Q: What surface does this nanobody cover on TusC, a sulfurtransferase complex subunit from Pseudoalteromonas?

Target sequence: MKNILVIQTYSPFDGVKCREALDTALIFAAIDQNVSILFKDDAVFCLHPEQNPALANLKDYFKTLKMLELYDIENIYACKQSLQSRGINISNLHLDCIIVDNAQIKKILLTQDHLVNM

Starting nanobody: EVQLVESGGRLVRTGGSLRLSCAASGLTGRILRMSWFRQAPGKEREVVADIVVRDDITWHADFVKGRFTISRDNAKNTVYLQMNSLKPEDTAVYYCARRAREGGRRTTHWGQGTQVTVSS

Computed backbone of the complex, before any changes:
Amino acid sequence: MKNILVIQTYSPFDGVKCREALDTALIFAAIDQNVSILFKDDAVFCLHPEQNPALANLKDYFKTLKMLELYDIENIYACKQSLQSRGINISNLHLDCIIVDNAQIKKILLTQDHLVNM
Amino acid sequence: EVQLVESGGRLVRTGGSLRLSCAASGLTGRILRMSWFRQAPGKEREVVADIVVRDDITWHADFVKGRFTISRDNAKNTVYLQMNSLKPEDTAVYYCARRAREGGRRTTHWGQGTQVTVSS
Repeated sequence: MKNILVIQTYSPFDGVKCREALDTALIFAAIDQNVSILFKDDAVFCLHPEQNPALANLKDYFKTLKMLELYDIENIYACKQSLQSRGINISNLHLDCIIVDNAQIKKILLTQDHLVNM
Repeated sequence: EVQLVESGGRLVRTGGSLRLSCAASGLTGRILRMSWFRQAPGKEREVVADIVVRDDITWHADFVKGRFTISRDNAKNTVYLQMNSLKPEDTAVYYCARRAREGGRRTTHWGQGTQVTVSS
């Protein structure tokens, strides 16, 4: 069993990248890896689907996002600086995210066996 | 059998301080998180603070940030909540919770709770 961090940095406007990151995380969890996901940079827009019109047409994206809470993703991290610089209000998230600063992100990276950049 | 026992809850004046403890025993599975929750009368149980064990990350809810600090003693399987600058709205039953992976499933075990009352 390996510690895997899926790092998502792409905007929802870059096509299906937000969905591919979620699918990748769920696939690793399905084979009993210890999977976490970090939303950083423009990917933090993927955490506010109700506040981002680009995601309104991605019906399966909302389903998959909620599955992270129900299934085997251990930790869902969101970059504090990325959220703040984009003015994103996290109080309306239905997703149980752990807000982490840059020092905490460095610490998280050091505890992973594999990093998967998406 | 996993057992979580909270202690330290009592009556305290506004502005006061209190430290809660949660001792864990009978541990099974791979630990994921240790948490403090609270439930005021007539309200839903809400998360106050977490320790993410694998990555050693702490998190605190905005309504307690700067006032409460979660910490853990790895050697004693004990988690603490240091509560400073207490307000009447902090009055609640405080619960310790342990999330773990047992087999292929996530499980949550709760303590019995400890009452914190903050008087005006």

A: It covers an acidic patch formed by the target's Asp72, Glu74 and Asp96, a strand carrying Ile98, and a helix face running from Gln104 to Thr111. The structures and every verdict on binding here are predictions from a modelled interface, not measurements.

Q: What does T58Y do?

A: The binder's Thr58, in CDR2, hydrogen-bonds through its backbone to target Gln104. The modelled interface is essentially unchanged. Tyrosine keeps that bond, which needs no particular side chain. The starting design remains the running best.

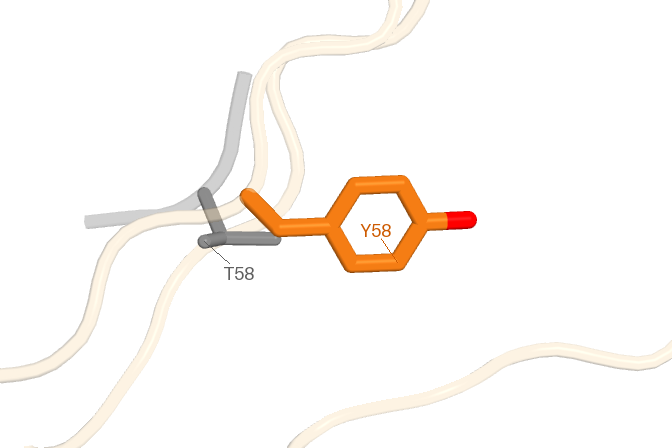
T58Y, with the old side chain gray and the new one orange; target residues, blue in close-ups, are too distant to appear here. Throughout, dashed lines are the polar contacts of just the one model drawn; the discussion ignores those that don't recur across predictions.

Q: And R99K/R101N in CDR3?

A: The binder's Arg99 and Arg101 form salt bridges with target Asp96 and Asp72, respectively. The pair is computed to be neutral and is not kept. Lysine preserves the Asp96 bridge, while asparagine only grazes target Tyr71, suggesting that the Asp72 bridge is dispensable here.

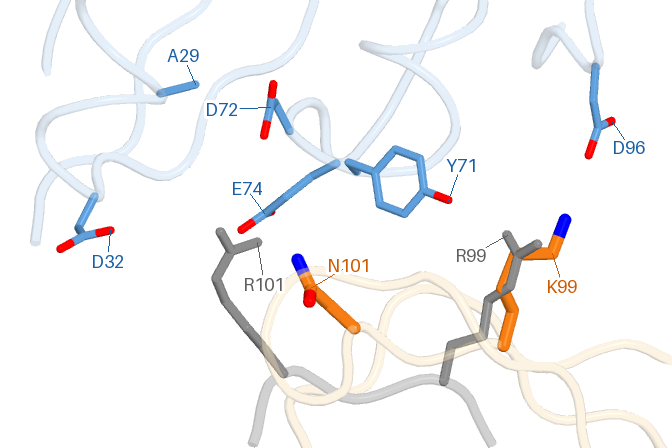
R99K/R101N beside target Tyr71, Asp72, Glu74 and Asp96.

Q: How about R54L/I57W in CDR2?

A: The binder's Arg54 rests against target Asn3, hydrogen-bonds to Asn34, Ser36 and Gln112, and pairs with Glu74. Binder Ile57 lies against target Gln104 and Ile108. The modelled interface deteriorates sharply. No reliable pose emerges, so lost polar contacts and crowding by tryptophan are both only possibilities.

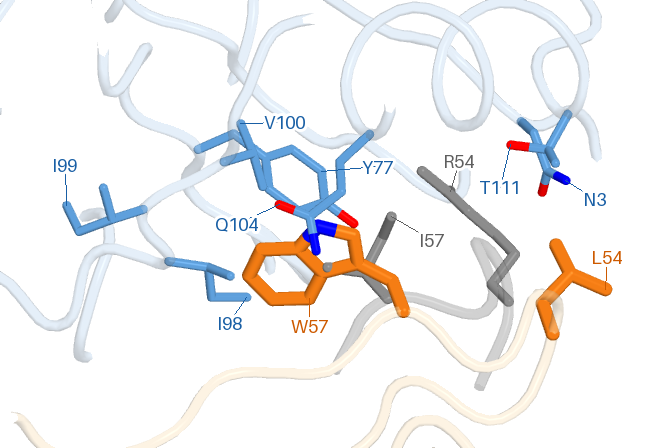
R54L/I57W laid onto the earlier pose, with target Asn3, Tyr77, Ile98 and Gln104.

Q: What happens with R54E/R106L?

A: Along with Arg54 and its polar network, this replaces the binder's Arg106, which lies against target Asp72 and Glu74 and bonds to the Ile73 backbone. The candidate is computed to be strongly unfavorable. Its placement is uncertain, but removing positive charges and adding a negative one plausibly suits an acidic surface poorly.

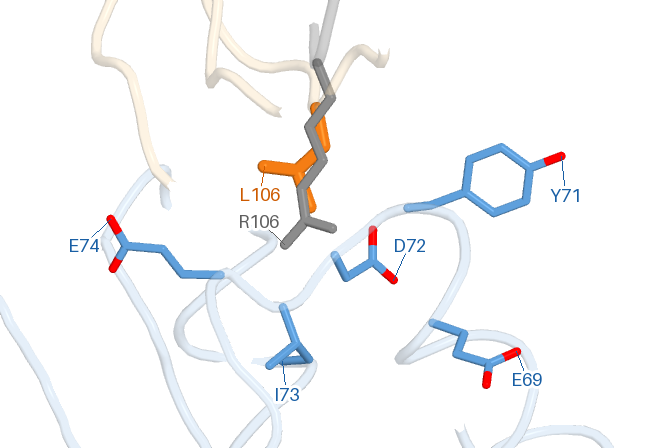
R106L near target Glu69, Asp72, Ile73 and Glu74.

Q: What about D56W/R106K?

A: The binder's Asp56 makes a salt bridge and a backbone hydrogen bond with target Lys107, while binder Arg106 sits on the acidic patch. The modelled interface holds level, and neither mutation is kept. Tryptophan merely brushes target Thr111, but lysine bonds to the target backbone at Glu69, Ile73 and Glu74 and forms a salt bridge with Glu69. Gains may offset losses.

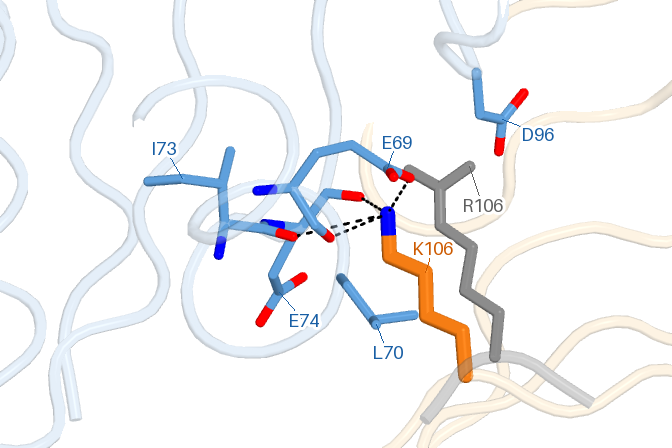
R106K, with the old binder laid onto the new pose, near target Glu69, Ile73 and Glu74.

Q: And D55E/I57V?

A: The binder's Asp55 hydrogen-bonds to target Tyr77, Thr111 and Gln112, and binder Ile57 touches the helix face. The computed result is about the same, so the start still stands. Valine keeps the helix contacts. Glutamate lies against target Ile108 and Thr111 and bonds to Gln112, but binder Arg54 loses hydrogen bonds, perhaps cancelling any benefit.

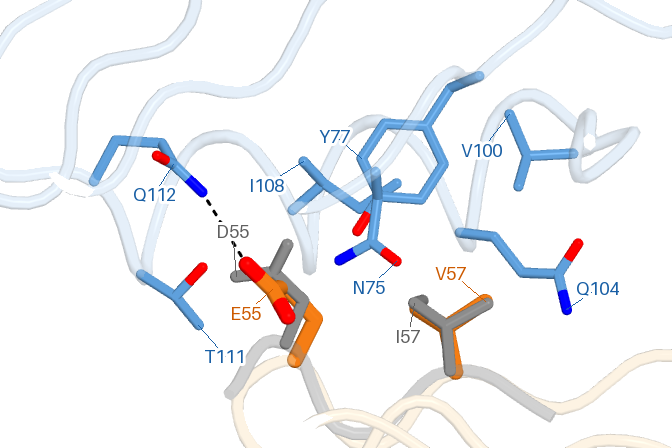
D55E/I57V with target Tyr77, Gln104, Ile108, Thr111 and Gln112.

Q: How does R33K/G104E fare?

A: The binder's Arg33, in CDR1, pairs with target Asp96; its Gly104, in CDR3, has no lasting contact. This candidate is computed to be unfavorable, and its pose is unreliable. Lysine's shorter reach or an added acid facing an acidic target could be responsible.

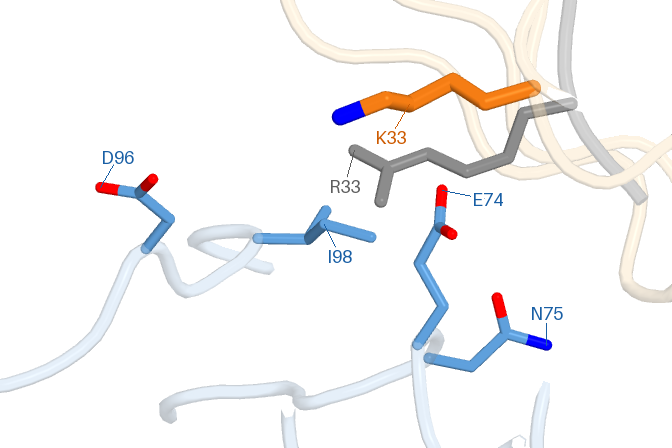
R33K beside target Glu74, Asn75, Asp96 and Ile98.

Q: What does W59V do?

A: The binder's Trp59, in CDR2, only skims target Ile98 and Ile99. The modelled interface improves greatly, making this the running best. Valine nestles against target Ile98. Binder Asp62 gains a salt bridge to target Lys80, and binder Arg101 bonds to the target backbone at Leu70 and Ile73, though some contacts elsewhere lapse. The smaller side chain probably lets the nanobody settle better against the strand.

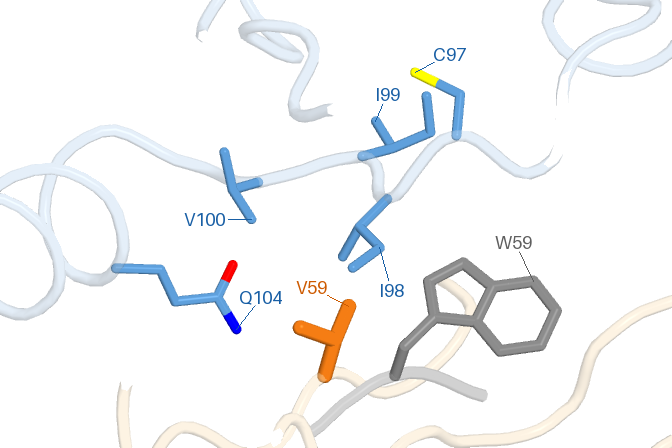
W59V with target Ile98, Ile99, Val100 and Gln104.

Q: With Val59 in place, what about L32I/D55E?

A: The binder's Leu32, in CDR1, now hardly reaches target Glu74, while binder Asp55 bonds to target Tyr77, Thr111 and Gln112. The pair is computed to be favorable and joins W59V in the running best. The pose shifts: isoleucine presses against target Glu74, and glutamate lies along Ile108 and Thr111, keeping the Gln112 bond. Binder Arg54 trades its earlier hydrogen bonds for one to target Asn3 and a salt bridge with Glu74. Closer packing may explain the gain, but neither mutation can be credited alone, and D55E brought no gain alongside I57V.

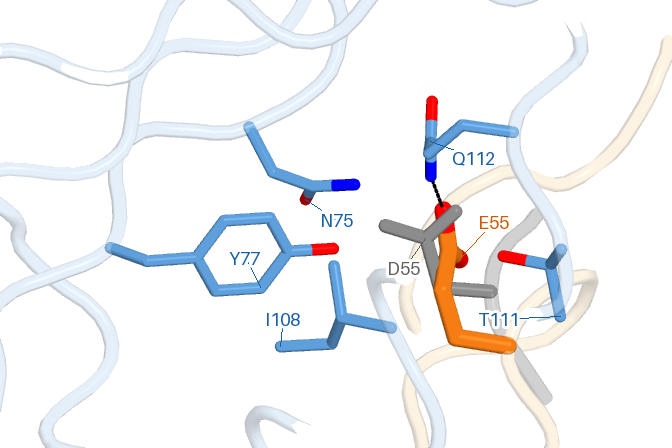
D55E near target Tyr77, Ile108, Thr111 and Gln112.

Q: And T58S?

A: The binder's Thr58 still bonds through its backbone to target Gln104. The modelled interface deteriorates. Serine keeps that bond, yet binder Arg99 and Arg106 lose hydrogen bonds elsewhere. Local contacts don't explain this; since tyrosine was tolerated earlier, a side chain larger than serine may help support the loop.

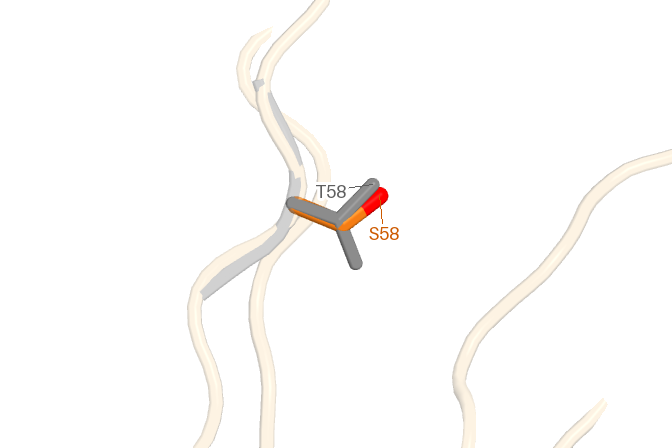
T58S, with no target residue near enough to draw.

Q: What happens with R33L?

A: In the running best, binder Arg33 pairs with target Asp96 and leans on Ile98. The mutation is computed to be highly unfavorable. Leucine retains the Ile98 contact but cannot form the salt bridge, and binder Arg99 loses bonds to the target backbone. Nonpolar contact alone seems insufficient here.

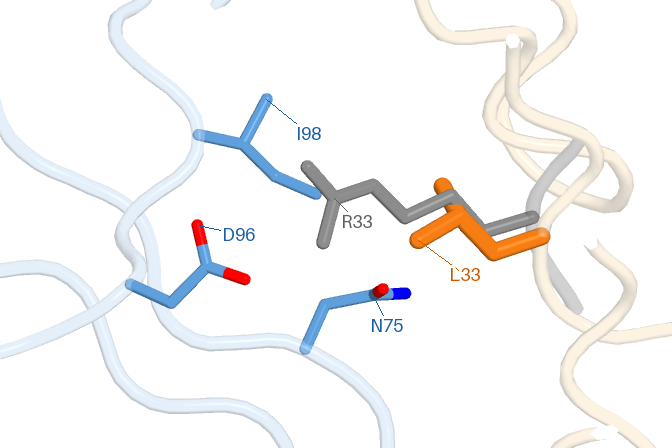
R33L with target Asn75, Asp96 and Ile98.

Q: How about R54K?

A: The binder's Arg54 now touches and hydrogen-bonds to target Asn3 and pairs with Glu74. The prediction shows little change, and arginine stays. Lysine holds on to Asn3 without the Glu74 bridge. A long, positive hydrogen-bond donor may be enough, which also fits the poor predictions for the pairs containing leucine or glutamate here.

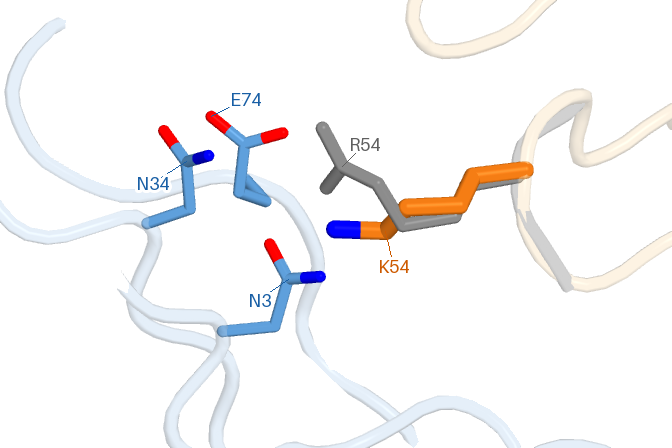
R54K beside target Asn3, Asn34 and Glu74.

Q: What does E55N do?

A: The binder's Glu55 lies along target Ile108 and Thr111 and bonds to Gln112. With asparagine, the modelled interface deteriorates markedly. Only the Thr111 contact survives, and binder Val52 leaves target Ile98. Shorter reach may contribute, but the similarly short aspartate did reach Gln112, so the carboxylate's hydrogen bonding may matter too.

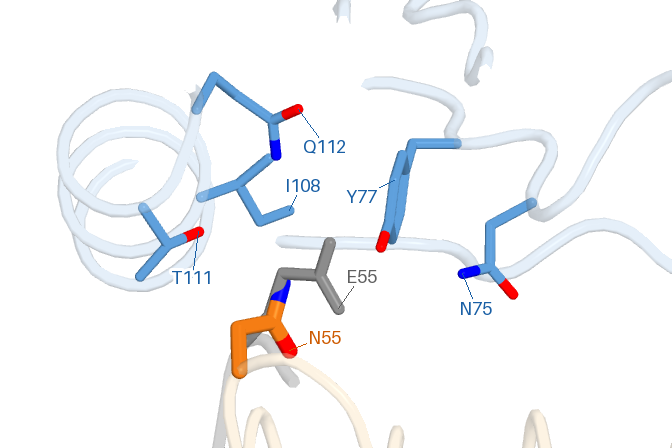
E55N with target Tyr77, Ile108, Thr111 and Gln112.

Q: And R99L?

A: In this pose, the binder's Arg99 hydrogen-bonds to the target backbone at Glu69, Leu70, Ile73 and Glu74. Replacing it is computed to be unfavorable. Leucine just grazes target Asp96, and binder Arg101 loses its contacts with target Met1 and Asp32. The likely cause is that leucine's side chain, unlike arginine or the lysine tolerated earlier, offers neither charge nor hydrogen bonds.

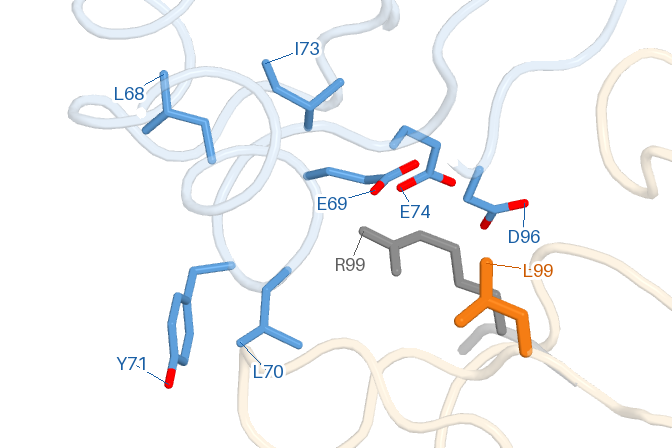
R99L near target Glu69, Leu70, Ile73, Glu74 and Asp96.

Q: What about R105Y/R106Q?

A: Both binder arginines lie against target Tyr71. Arg106 also shares a backbone hydrogen bond with it, touches target Ile73, bonds to Asn34 and pairs with Glu74. Here the modelled interface deteriorates. Tyrosine scarcely reaches target Asp72, and glutamine contacts only that residue. Lost positive charge is a plausible cause, though the mutations' effects cannot be separated.

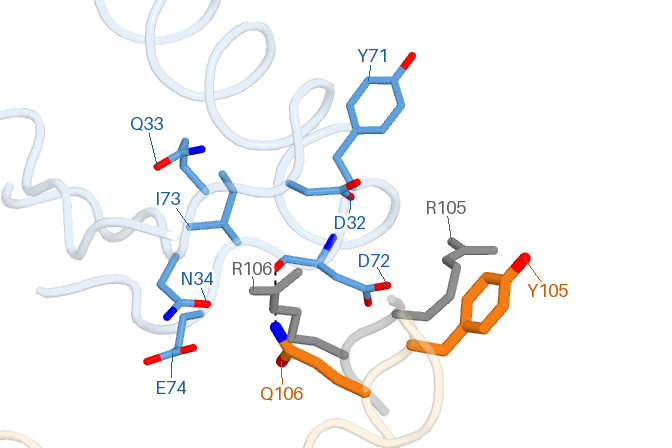
R105Y/R106Q with target Asn34, Tyr71, Asp72 and Glu74.

Q: How does R106K fare alone?

A: The binder's Arg106 spans target Asn34, Tyr71, Ile73 and Glu74. The swap is computed to be roughly neutral and is not carried forward. Lysine keeps the Tyr71 contacts, pairs with target Glu69 and bonds to backbone groups that binder Arg99 gives up. The basic side chains of CDR3 appear able to exchange partners.

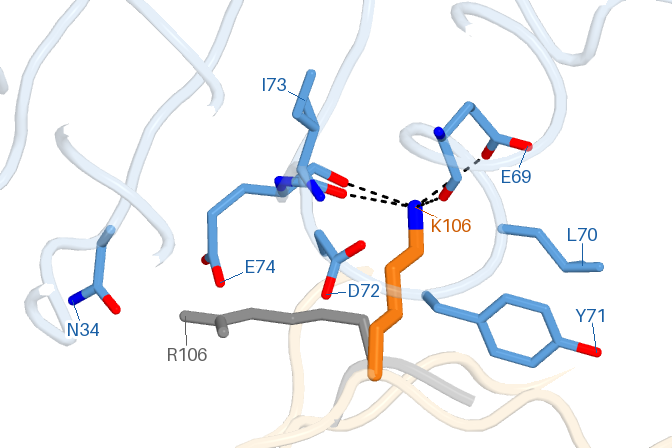
R106K beside target Glu69, Leu70, Tyr71, Ile73 and Glu74.

Q: And E55Y/R106L?

A: The binder's Glu55 meets target Ile108, Thr111 and Gln112, while its Arg106 pairs with target Glu74. Together the mutations are computed to be unfavorable. Tyrosine preserves glutamate's contacts and adds a backbone bond to target Lys107. Leucine lies along target Tyr71 through Glu74 without polar bonds, which points toward that loss as the cause without isolating it.

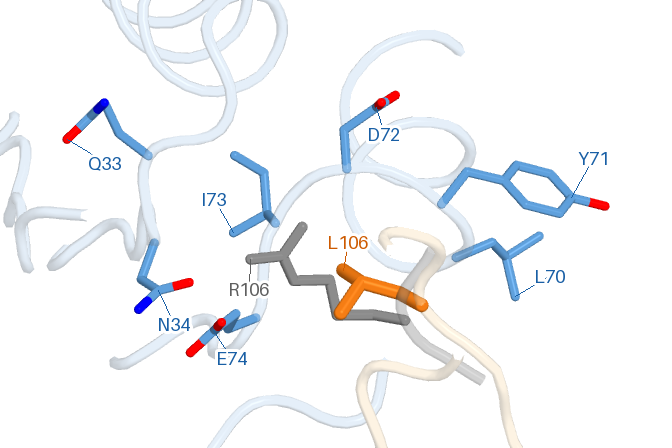
R106L with target Asn34, Tyr71, Asp72, Ile73 and Glu74.

Q: What does I32Y do?

A: The binder's Ile32 rests against target Glu74. The modelled interface deteriorates with this mutation. Tyrosine touches the same residue, but CDR3 contacts rearrange and binder Arg99 loses bonds to the target backbone. The bulkier ring may disturb how the neighboring loop sits.

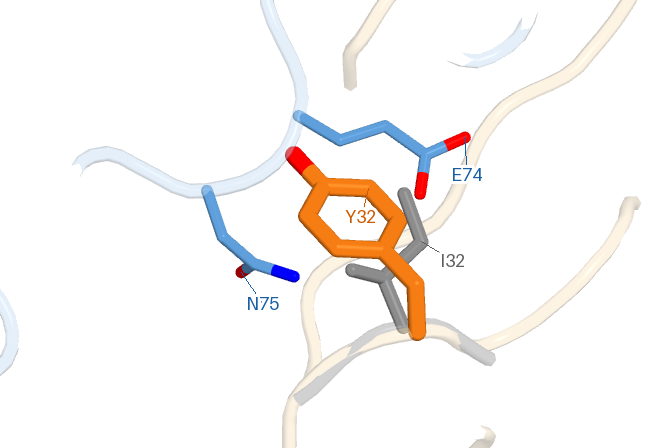
I32Y beside target Glu74 and Asn75.

Q: How about R33S?

A: The binder's Arg33 engages target Asp96 and Ile98. Serine is computed to be unfavorable. It makes no stable target contact, and binder Glu55 and Arg99 lose hydrogen bonds. As with leucine, the missing salt bridge is a likely cause, though the local contacts don't explain why leucine fares worse.

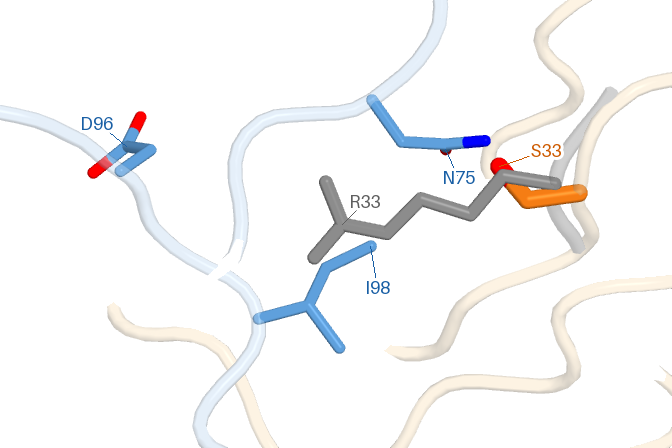
R33S with target Asn75, Asp96 and Ile98.

Q: Which design is best overall?

A: The one carrying L32I/D55E/W59V. Its modelled interface improves greatly over the start and is predicted with confidence.

Final nanobody: EVQLVESGGRLVRTGGSLRLSCAASGLTGRIIRMSWFRQAPGKEREVVADIVVREDITVHADFVKGRFTISRDNAKNTVYLQMNSLKPEDTAVYYCARRAREGGRRTTHWGQGTQVTVSS

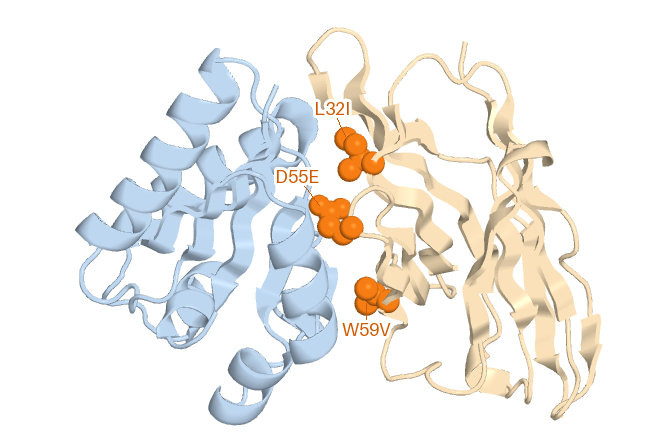
The whole final complex, with the target pale blue, the binder pale orange and the side chains of L32I/D55E/W59V as orange spheres.

Q: What does this target want from a binder?

A: The predictions favor positive hydrogen-bond donors facing the acidic patch: binder Arg33 at target Asp96, binder Arg54 at target Asn3 and Glu74, and binder Arg99 and Arg106 along the target's Glu69 to Glu74 stretch. Lysine is tolerated at binder positions 54 and 106, and at 99 in the starting context.

They also favor compact nonpolar side chains, above all binder Val59 against target Ile98, the only gain traced to a single mutation. Binder Ile32 against target Glu74 and binder Glu55 against target Ile108, Thr111 and Gln112 are favored as a pair.

On the binder, the predictions argue against bulky rings at 32 and 59, serine at 58, asparagine at 55, and uncharged replacements at 33 and 99. Removing the positive charge at 54 or 106 also looks risky, although that evidence comes only from paired mutations.